# Editing an antibody Fv against a SnoaL-like domain-containing protein

Target, a SnoaL-like domain-containing protein: MITCRQDQHGGRESQVTDSGKRAERPEDLSRFVVERLNAGDVEGLVALYEPGAVLALPDGGVATGSDEIRRAYTHLVADRPAFTPGRQQPTLRNGDLALTSVRLPDGGVTVEVARRQPDGTWLWAIDQPRIPE

Starting Fv, with VH and VL each numbered sequentially: VH: QVQLQESGAGLVKPSETLSLTCGVAGGPIRYARWSWIRQPPGKGLEWIGEINFSGSTNYNPSLKSRVTISVDTSKSQFSLKLSSVTAADTAVYYCARRLRFPGVLSDMVYWGQGTLVTVSS VL: DIQMTQSPSILSASVGDRVTITCRASQSEDGSMAWYQQKPGKAPTLVIYDENDRYSGVPSRFSGTESGTEFTLTISSLQPDDFATYYCQQLYNGLLTFGQGTKLEIK

Computed backbone of the complex, before any changes:
């Protein structure tokens, strides 16, 4: 998925990746994560989150904000992984908030909070604080 | 670049405990799940089990009663102990790594070179 | 309880041939499937993950497909480097299970 487009908007870089796609529905975020992870697209991964978003880490720590989230994903993609998506569970939506969830092949289940942005697209605000083993 | 290397005794006597260590260099240990896999000479692959950063394990049910996998994150090592071995436990033993991260998991991309362990009197 | 049946056990073919290896799982809905290639004396290497995605650097002649509980690996035009043993592998409910393997030999 790395398309090598660096800046499609003439000087705006805060949310644009080489892929350029934004989430039209909350569920798109989970699909984009997997595509961008397998493409090694760290800026595209960060762009799925609100600037102040919170991401729970596997070791019990927390990444807060774009810089910390970037660091977590930079380490993760350096190994050229082959990530497999989970199965999307039904989304619960209340206005501008959605609870998204994915069931993984190892039995784990995620929970995330997505928020609708002024342009109508969705970003993650909170990404699951705990992963079932 | 992630590197894995198996080490341990290549010869084990029947009824004793097979013990191996995998040294890990490079890559994120926080997101890793480390596996042991074995392959008897001329036969197929058999997954033994895995362990994560916090020490949580998951074992092949057919081997679970004899297997202990442990991790020493301060030394970047994880280990396998297989008790009460017989000739059927003769195999090449591999260590491998997959990743687990919120919302995704990966397959085993990085493997050690493998080490032959022979169970013989 | 998961069973993986891989066929054929041995496949003889010539350079340029199209070959297909099949793996059947007793349960597939919540699991994931991968294919590994192994050369003699070497560790396995990932070829296909998530049923039909090629791992980085794997030639486009390799493809995977899925139909129900049946999973296939196809090599569309065999090259000399492709003669090896192939294993399917399923992750289901936290357990990893390998197929029995298919040895792909030169005819």
């Amino acid at each position: 998925m790395i398309t090598c487009r660096q800046d499609q908007h003439g000087g705006r870089e805060s949310q644009v990746t080489d892929s350029g796609k934004r989430a039209e529905r909350p569920e798109d975020l989970s699909r984009f994560v997997v595509e961008r992870l397998n493409a090694g697209d760290v800026e595209g991964l960060v762009a799925l989150y609100e600037p102040g978003a919170v991401l729970a880490l596997p070791d019990g720590g927390v990444a807060t904000g774009s810089d910390e989230i970037r660091r977590a994903y930079t380490h993760l993609v350096a190994d050229r992984p082959a990530f497999t998506p989970g199965r999307q569970q039904p989304t619960l939506r209340n206005g501008d908030l959605a609870l998204t969830s994915v069931r993984l092949p190892d039995g784990g289940v995620t929970v995330e909070v997505a928020r609708r942005q002024p342009d109508g697209t969705w970003l993650w605000a909170i990404d699951q604080p705990r992963i079932p083993e | 670049q992630v590197q894995l290397q198996e080490s341990g005794a290549g010869l084990v006597k029947p009824s004793e405990t097979l013990s191996l260590t995998c040294g890990v260099a490079g890559g994120p240990i926080r997101y890793a799940r480390w596996s042991w896999i074995r392959q008897p000479p001329g036969k197929g692959l058999e997954w033994i089990g895995e362990i994560n950063f916090s020490g949580s394990t998951n074992y092949n049910p057919s081997l679970k009663s004899r297997v202990t996998i442990s991790v020493d994150t301060s030394k970047s090592q994880f280990s396998l102990k297989l008790s009460s071995v017989t000739a059927a436990d003769t195999a090449v033993y591999y260590c491998a790594r997959r990743l687990r991260f919120p919302g995704v998991l990966s397959d085993m991309v990085y493997w050690g070179q493998g080490t032959l362990v022979t169970v013989s009197s | 309880d998961i069973q993986m049946t891989q066929s054929p056990s041995i496949l003889s073919a010539s350079v340029g041939d199209r070959v297909t290896i099949t793996c059947r799982a007793s349960q597939s809905e919540d699991g994931s499937m991968a294919w590994y290639q192994q050369k003699p004396g070497k560790a396995p290497t990932l070829v296909i993950y998530d049923e039909n995605d090629r791992y980085s650097g794997v030639p486009s002649r390799f493809s995977g497909t899925e139909s129900g509980t049946e999973f296939t690996l196809t090599i569309s035009s065999l090259q000399p480097d492709d003669f090896a043993t192939y294993y399917c592998q399923q992750l289901y409910n936290g357990l990893l299970t390998f197929g029995q393997g298919t040895k792909l030999e030169i005819k």

All structures and binding outcomes here are computed, not measured.

## VL framework and the CDR-H3 loop

Incorporating VL Y49D is predicted to reduce affinity sharply. The framework tyrosine hydrogen-bonds to target N38 and lies against target N38, A82 and F83. The variant cannot be placed on the target with confidence, plausibly because a short, charged aspartate cannot cover this largely nonpolar patch. The starting design remains the current lead.

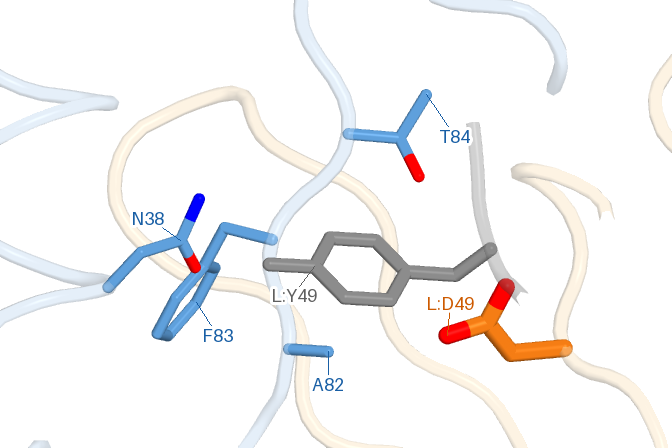
VL Y49D, with the old side chain gray, the new one orange, and target N38, A82, F83 and T84 blue. Only one of the repeated predictions is pictured each time, with dashes for its possible hydrogen bonds; the text follows the consensus of the predictions, so the two can differ.

Against the target, VH P102R + VH S106G makes for a worse predicted binder. VH P102 rests on target P58, whereas the arginine reaches target V33, W124 and P129 and forms salt bridges with target E112 and D127. The glycine gives up the serine's contact with target F83. The pose shifts, and VH L105 loses its backbone hydrogen bond to target T84. The new salt bridges apparently do not repay the disruption, though neither edit is tested alone.

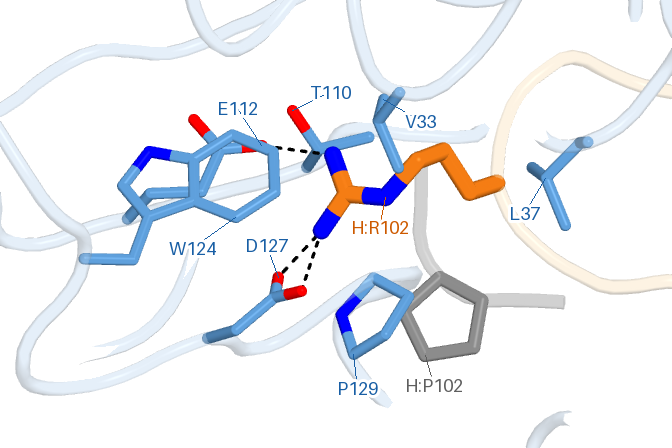
VH P102R among target V33, E112, W124, D127 and P129.

The modelled grip of the VH R100K + VH G103L variant loosens greatly. In the current lead, VH R100 forms a salt bridge with target D106, and VH G103 grazes target G86, V102, L104 and T110. The variant yields no reliable pose. Leucine may not fit where glycine sits, or lysine may pair less well with the aspartate.

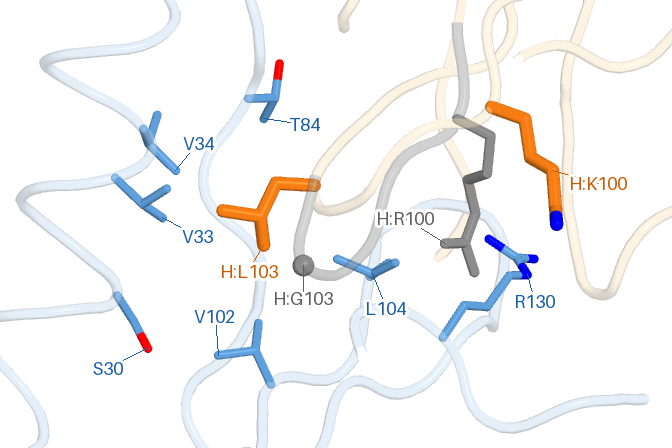
VH R100K + VH G103L with target V33, V34, T84, V102, L104 and R130.

## CDR-H2, CDR-H1 and CDR-L2

Variant VH N52K, modelled against the target, shows essentially no change in affinity. The asparagine has no lasting contact, and the lysine only brushes target E133. A salt bridge also appears between VH R33 and target D106, without evident benefit. The edit is not kept.

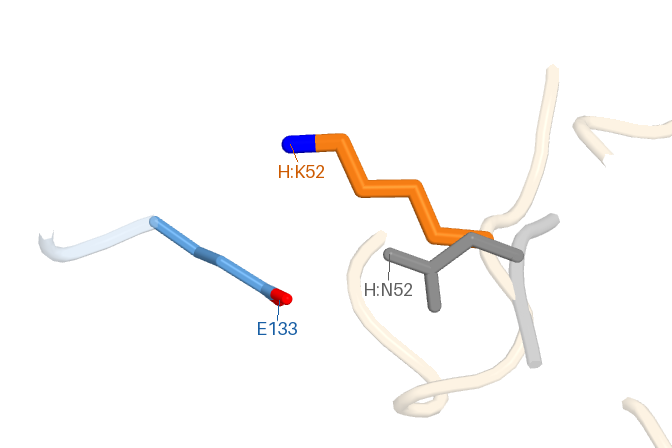
VH N52K beside target E133.

Per the model, VH Y31F + VL D53K enhances recognition of the target, and this variant becomes the current lead. The phenylalanine sits against target P58 and L76, as the tyrosine does, while VL position 53 makes no steady contact in either form. Shedding a hydroxyl may suit the nonpolar patch, and the charge reversal may act at a distance. The contacts do not reveal which edit matters.

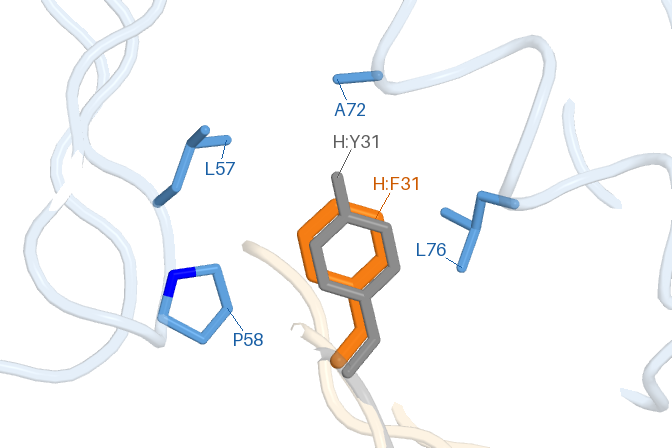
VH Y31F with target L57, P58, A72 and L76.

## The CDR-H3 tip and its surroundings

Carrying VH P102G, the binder forms a stronger predicted interaction than the current lead does, and the edit is carried forward. The proline, by now resting on target P129, gives way to a glycine that lightly touches target L104, T110 and P129. Neighboring VH F101 gains packing against target P129, suggesting that a smaller, more flexible residue lets the aromatic ring settle in.

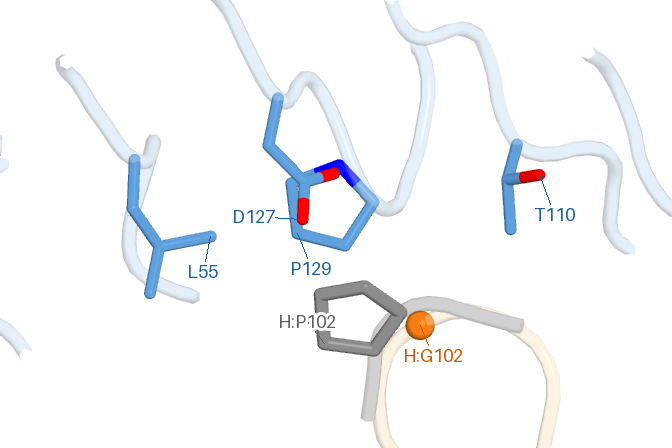
VH P102G with target L55, T110, D127 and P129.

Incorporating VH R33Y is expected to reduce affinity. The arginine sits near the like charge of target R130, and tyrosine replaces that apparent repulsion with a hydrogen bond. However, VH R100 trades its packing on target D106 for target R130. Positive charge near that aspartate may be worth more than the new bond.

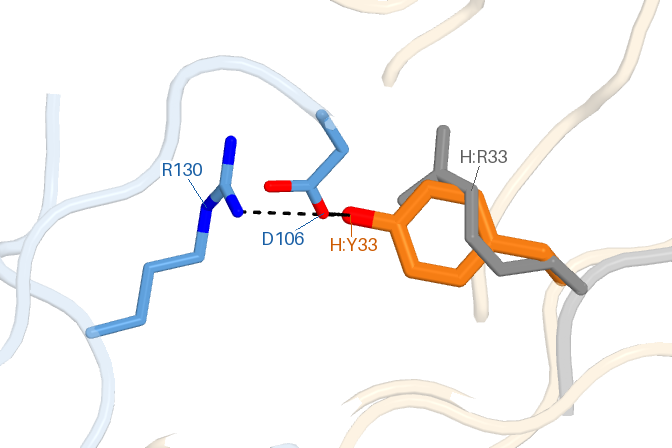
VH R33Y with target D106 and R130.

VH L105V makes for an essentially unchanged binder in the predictions and is not kept. Valine loses the leucine's contact with target L104 but retains target P105 and the backbone hydrogen bond to target T84. That bond needs no particular side chain, which may explain the tolerance.

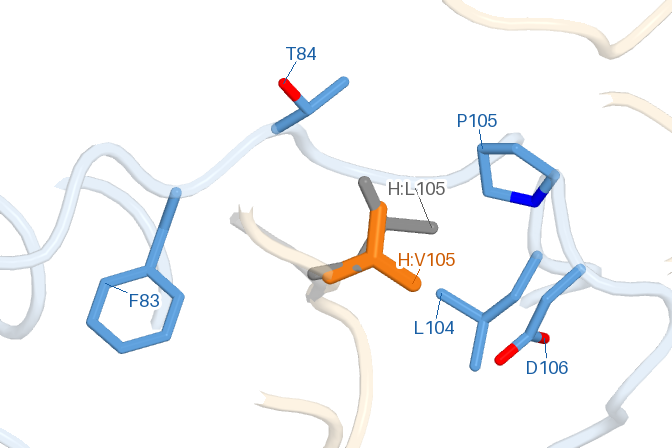
VH L105V with target F83, T84, L104, P105 and D106.

## CDR-H1 and CDR-L3

The computed grip of the VH P28F variant neither tightens nor loosens appreciably. Proline lies against target H75 and L76, while phenylalanine finds no stable partner. New packing of VH R30 on target L57 and P58 may compensate. The current lead stands.

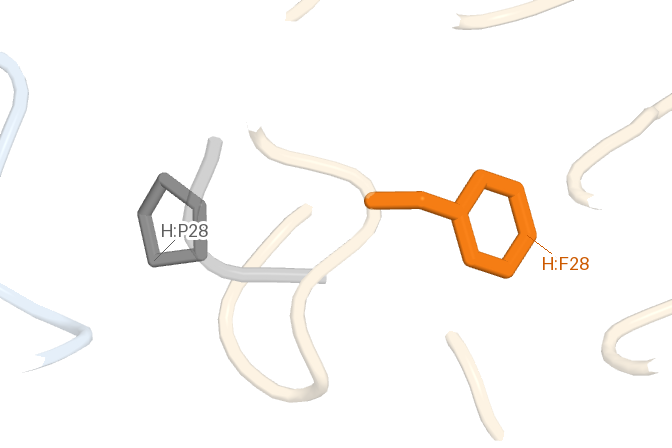
VH P28F, with the old binder laid onto the new pose and no target residue near enough to draw.

Variant VL Y92M shows about the same predicted affinity and is set aside. Both side chains only skim target P105, so there seems little to gain or lose.

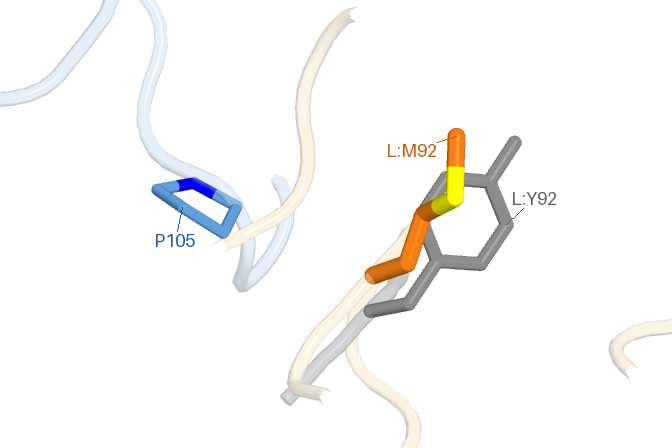
VL Y92M beside target P105.

## The flanks of CDR-H3

Per the model, VH R98N severely impairs recognition of the target. The arginine only grazes target D106, and the asparagine makes no steady contact, so direct contacts do not explain a loss this large. The arginine may support the loop's shape or supply useful positive charge.

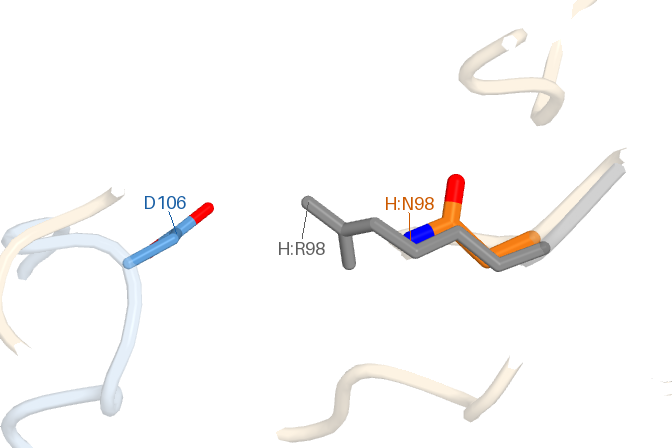
VH R98N near target D106.

With VH L105V + VH D107A, the modelled interaction is weaker than that of the current lead. Valine preserves the backbone bond to target T84 and the packing on target L104 and P105. The aspartate makes only glancing contact with target A82 and T84, while alanine gains a backbone hydrogen bond to target A82, so the contacts do not account for the loss. Because VH L105V alone is neutral, VH D107A or the combination is the likely cause.

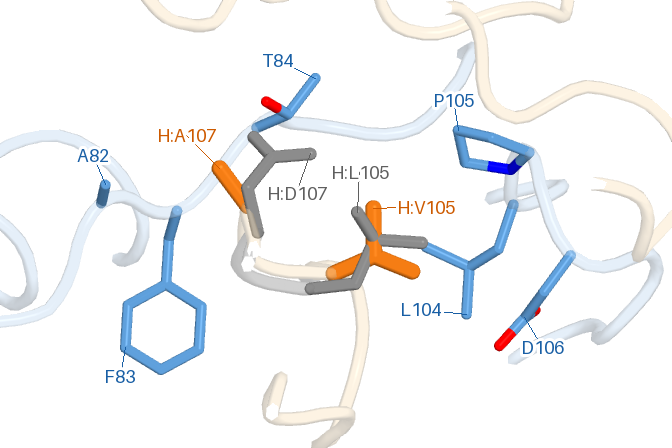
VH L105V + VH D107A with target A82, T84, L104, P105 and D106.

## CDR-H1 and the VL contacts

Incorporating VH P28I is predicted to leave affinity about the same, and the edit is not kept. Isoleucine retains the proline's contact with target H75 but not target L76. As with phenylalanine, the exact packing here appears to matter little.

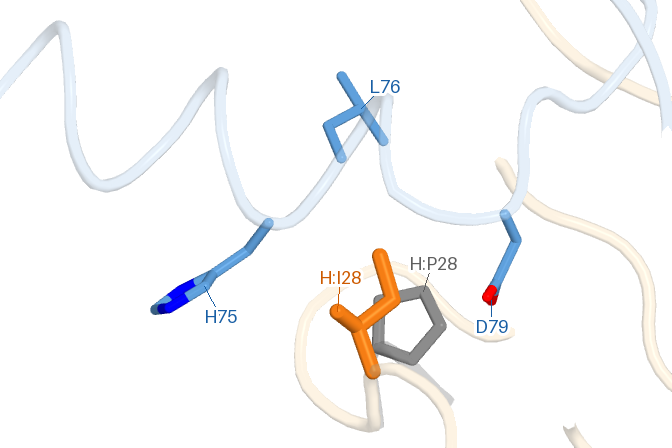
VH P28I with target H75, L76 and D79.

Against the target, VH F31D makes for a far worse predicted binder. Phenylalanine spans target P58 and L76, whereas aspartate reaches only target P58. Nearby, VH R30 loses its salt bridge to target D59, and VH P28 leaves target H75. A carboxylate is probably costly to bury against this nonpolar patch.

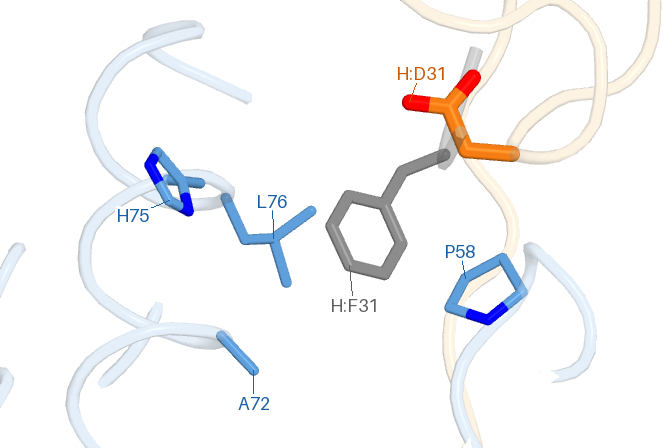
VH F31D with target P58, A72, H75 and L76.

The predicted grip of the VL Y49V + VL L91F variant loosens drastically. In the current lead, the tyrosine covers target A82 and F83, and the leucine meets target P105. No dependable pose emerges for the variant. The echo of VL Y49D points to loss of the tyrosine, although crowding by the new phenylalanine cannot be excluded.

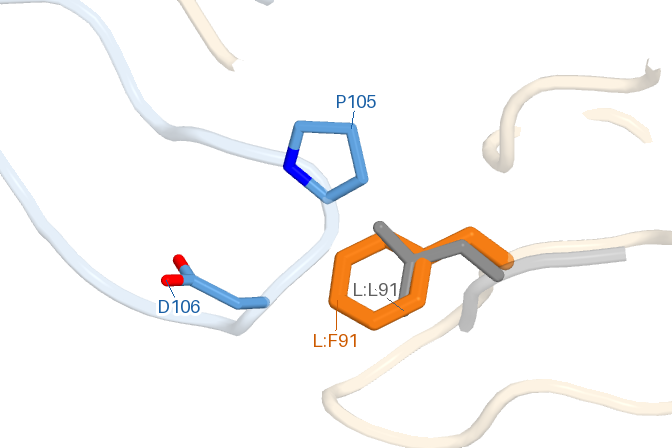
VL L91F with target P105 and D106.

Variant VH R30I, modelled against the target, shows a gain in affinity and becomes the current lead. The arginine's salt bridge to target D59 gives way to isoleucine packing against target P58 and D59. Salt bridges must compete with water, so compact nonpolar contact may be worth more on this loop.

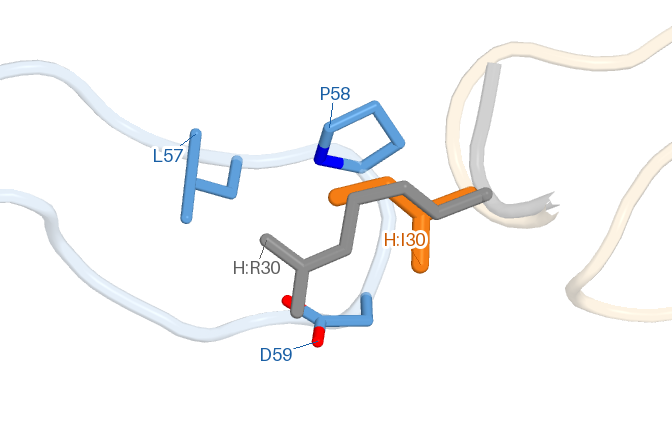
VH R30I with target L57, P58 and D59.

## The whole interface

The best design carries VH R30I + VH Y31F + VH P102G + VL D53K. It is predicted to bind far better than the start, with a confidently modelled interface.

Its sequence: VH: QVQLQESGAGLVKPSETLSLTCGVAGGPIIFARWSWIRQPPGKGLEWIGEINFSGSTNYNPSLKSRVTISVDTSKSQFSLKLSSVTAADTAVYYCARRLRFGGVLSDMVYWGQGTLVTVSS VL: DIQMTQSPSILSASVGDRVTITCRASQSEDGSMAWYQQKPGKAPTLVIYDENKRYSGVPSRFSGTESGTEFTLTISSLQPDDFATYYCQQLYNGLLTFGQGTKLEIK

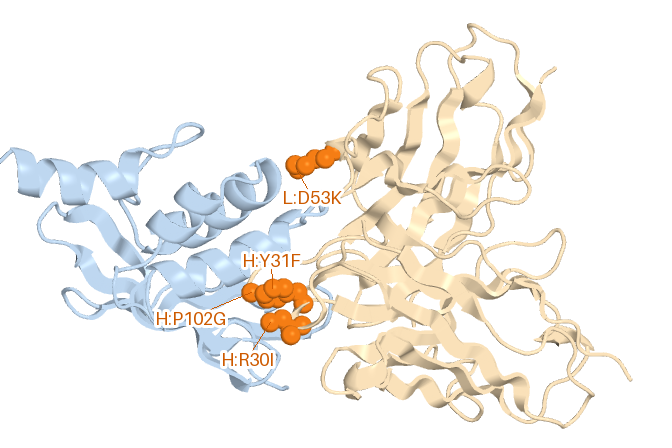
The final complex, with the target pale blue, the binder pale orange and side chains that differ from the start as orange spheres.

The predictions favor nonpolar side chains around target P58 and L76, supplied by VH I30, F31 and F101. They also favor a CDR-H3 with glycine at VH position 102. In the best design, this loop makes backbone hydrogen bonds from VH G103 to target G86 and from VH L105 to target T84, while aliphatic VH L99 and V104 cover target F83.

Around this core, the favored design pairs VH R33 and R100 with target D106, and VH R97 with target D79. It retains aromatic VL Y49 against target A82, and keeps VH R98 and D107 despite their sparse contacts. VH positions 28, 52 and 105 and VL position 92 tolerate the single edits tried.

The predictions argue against aspartate in place of VH F31 or VL Y49, and against giving up VH R33 or R98. Less certainly, since the evidence comes from paired edits, they also disfavor bulky side chains at VH positions 102 and 103.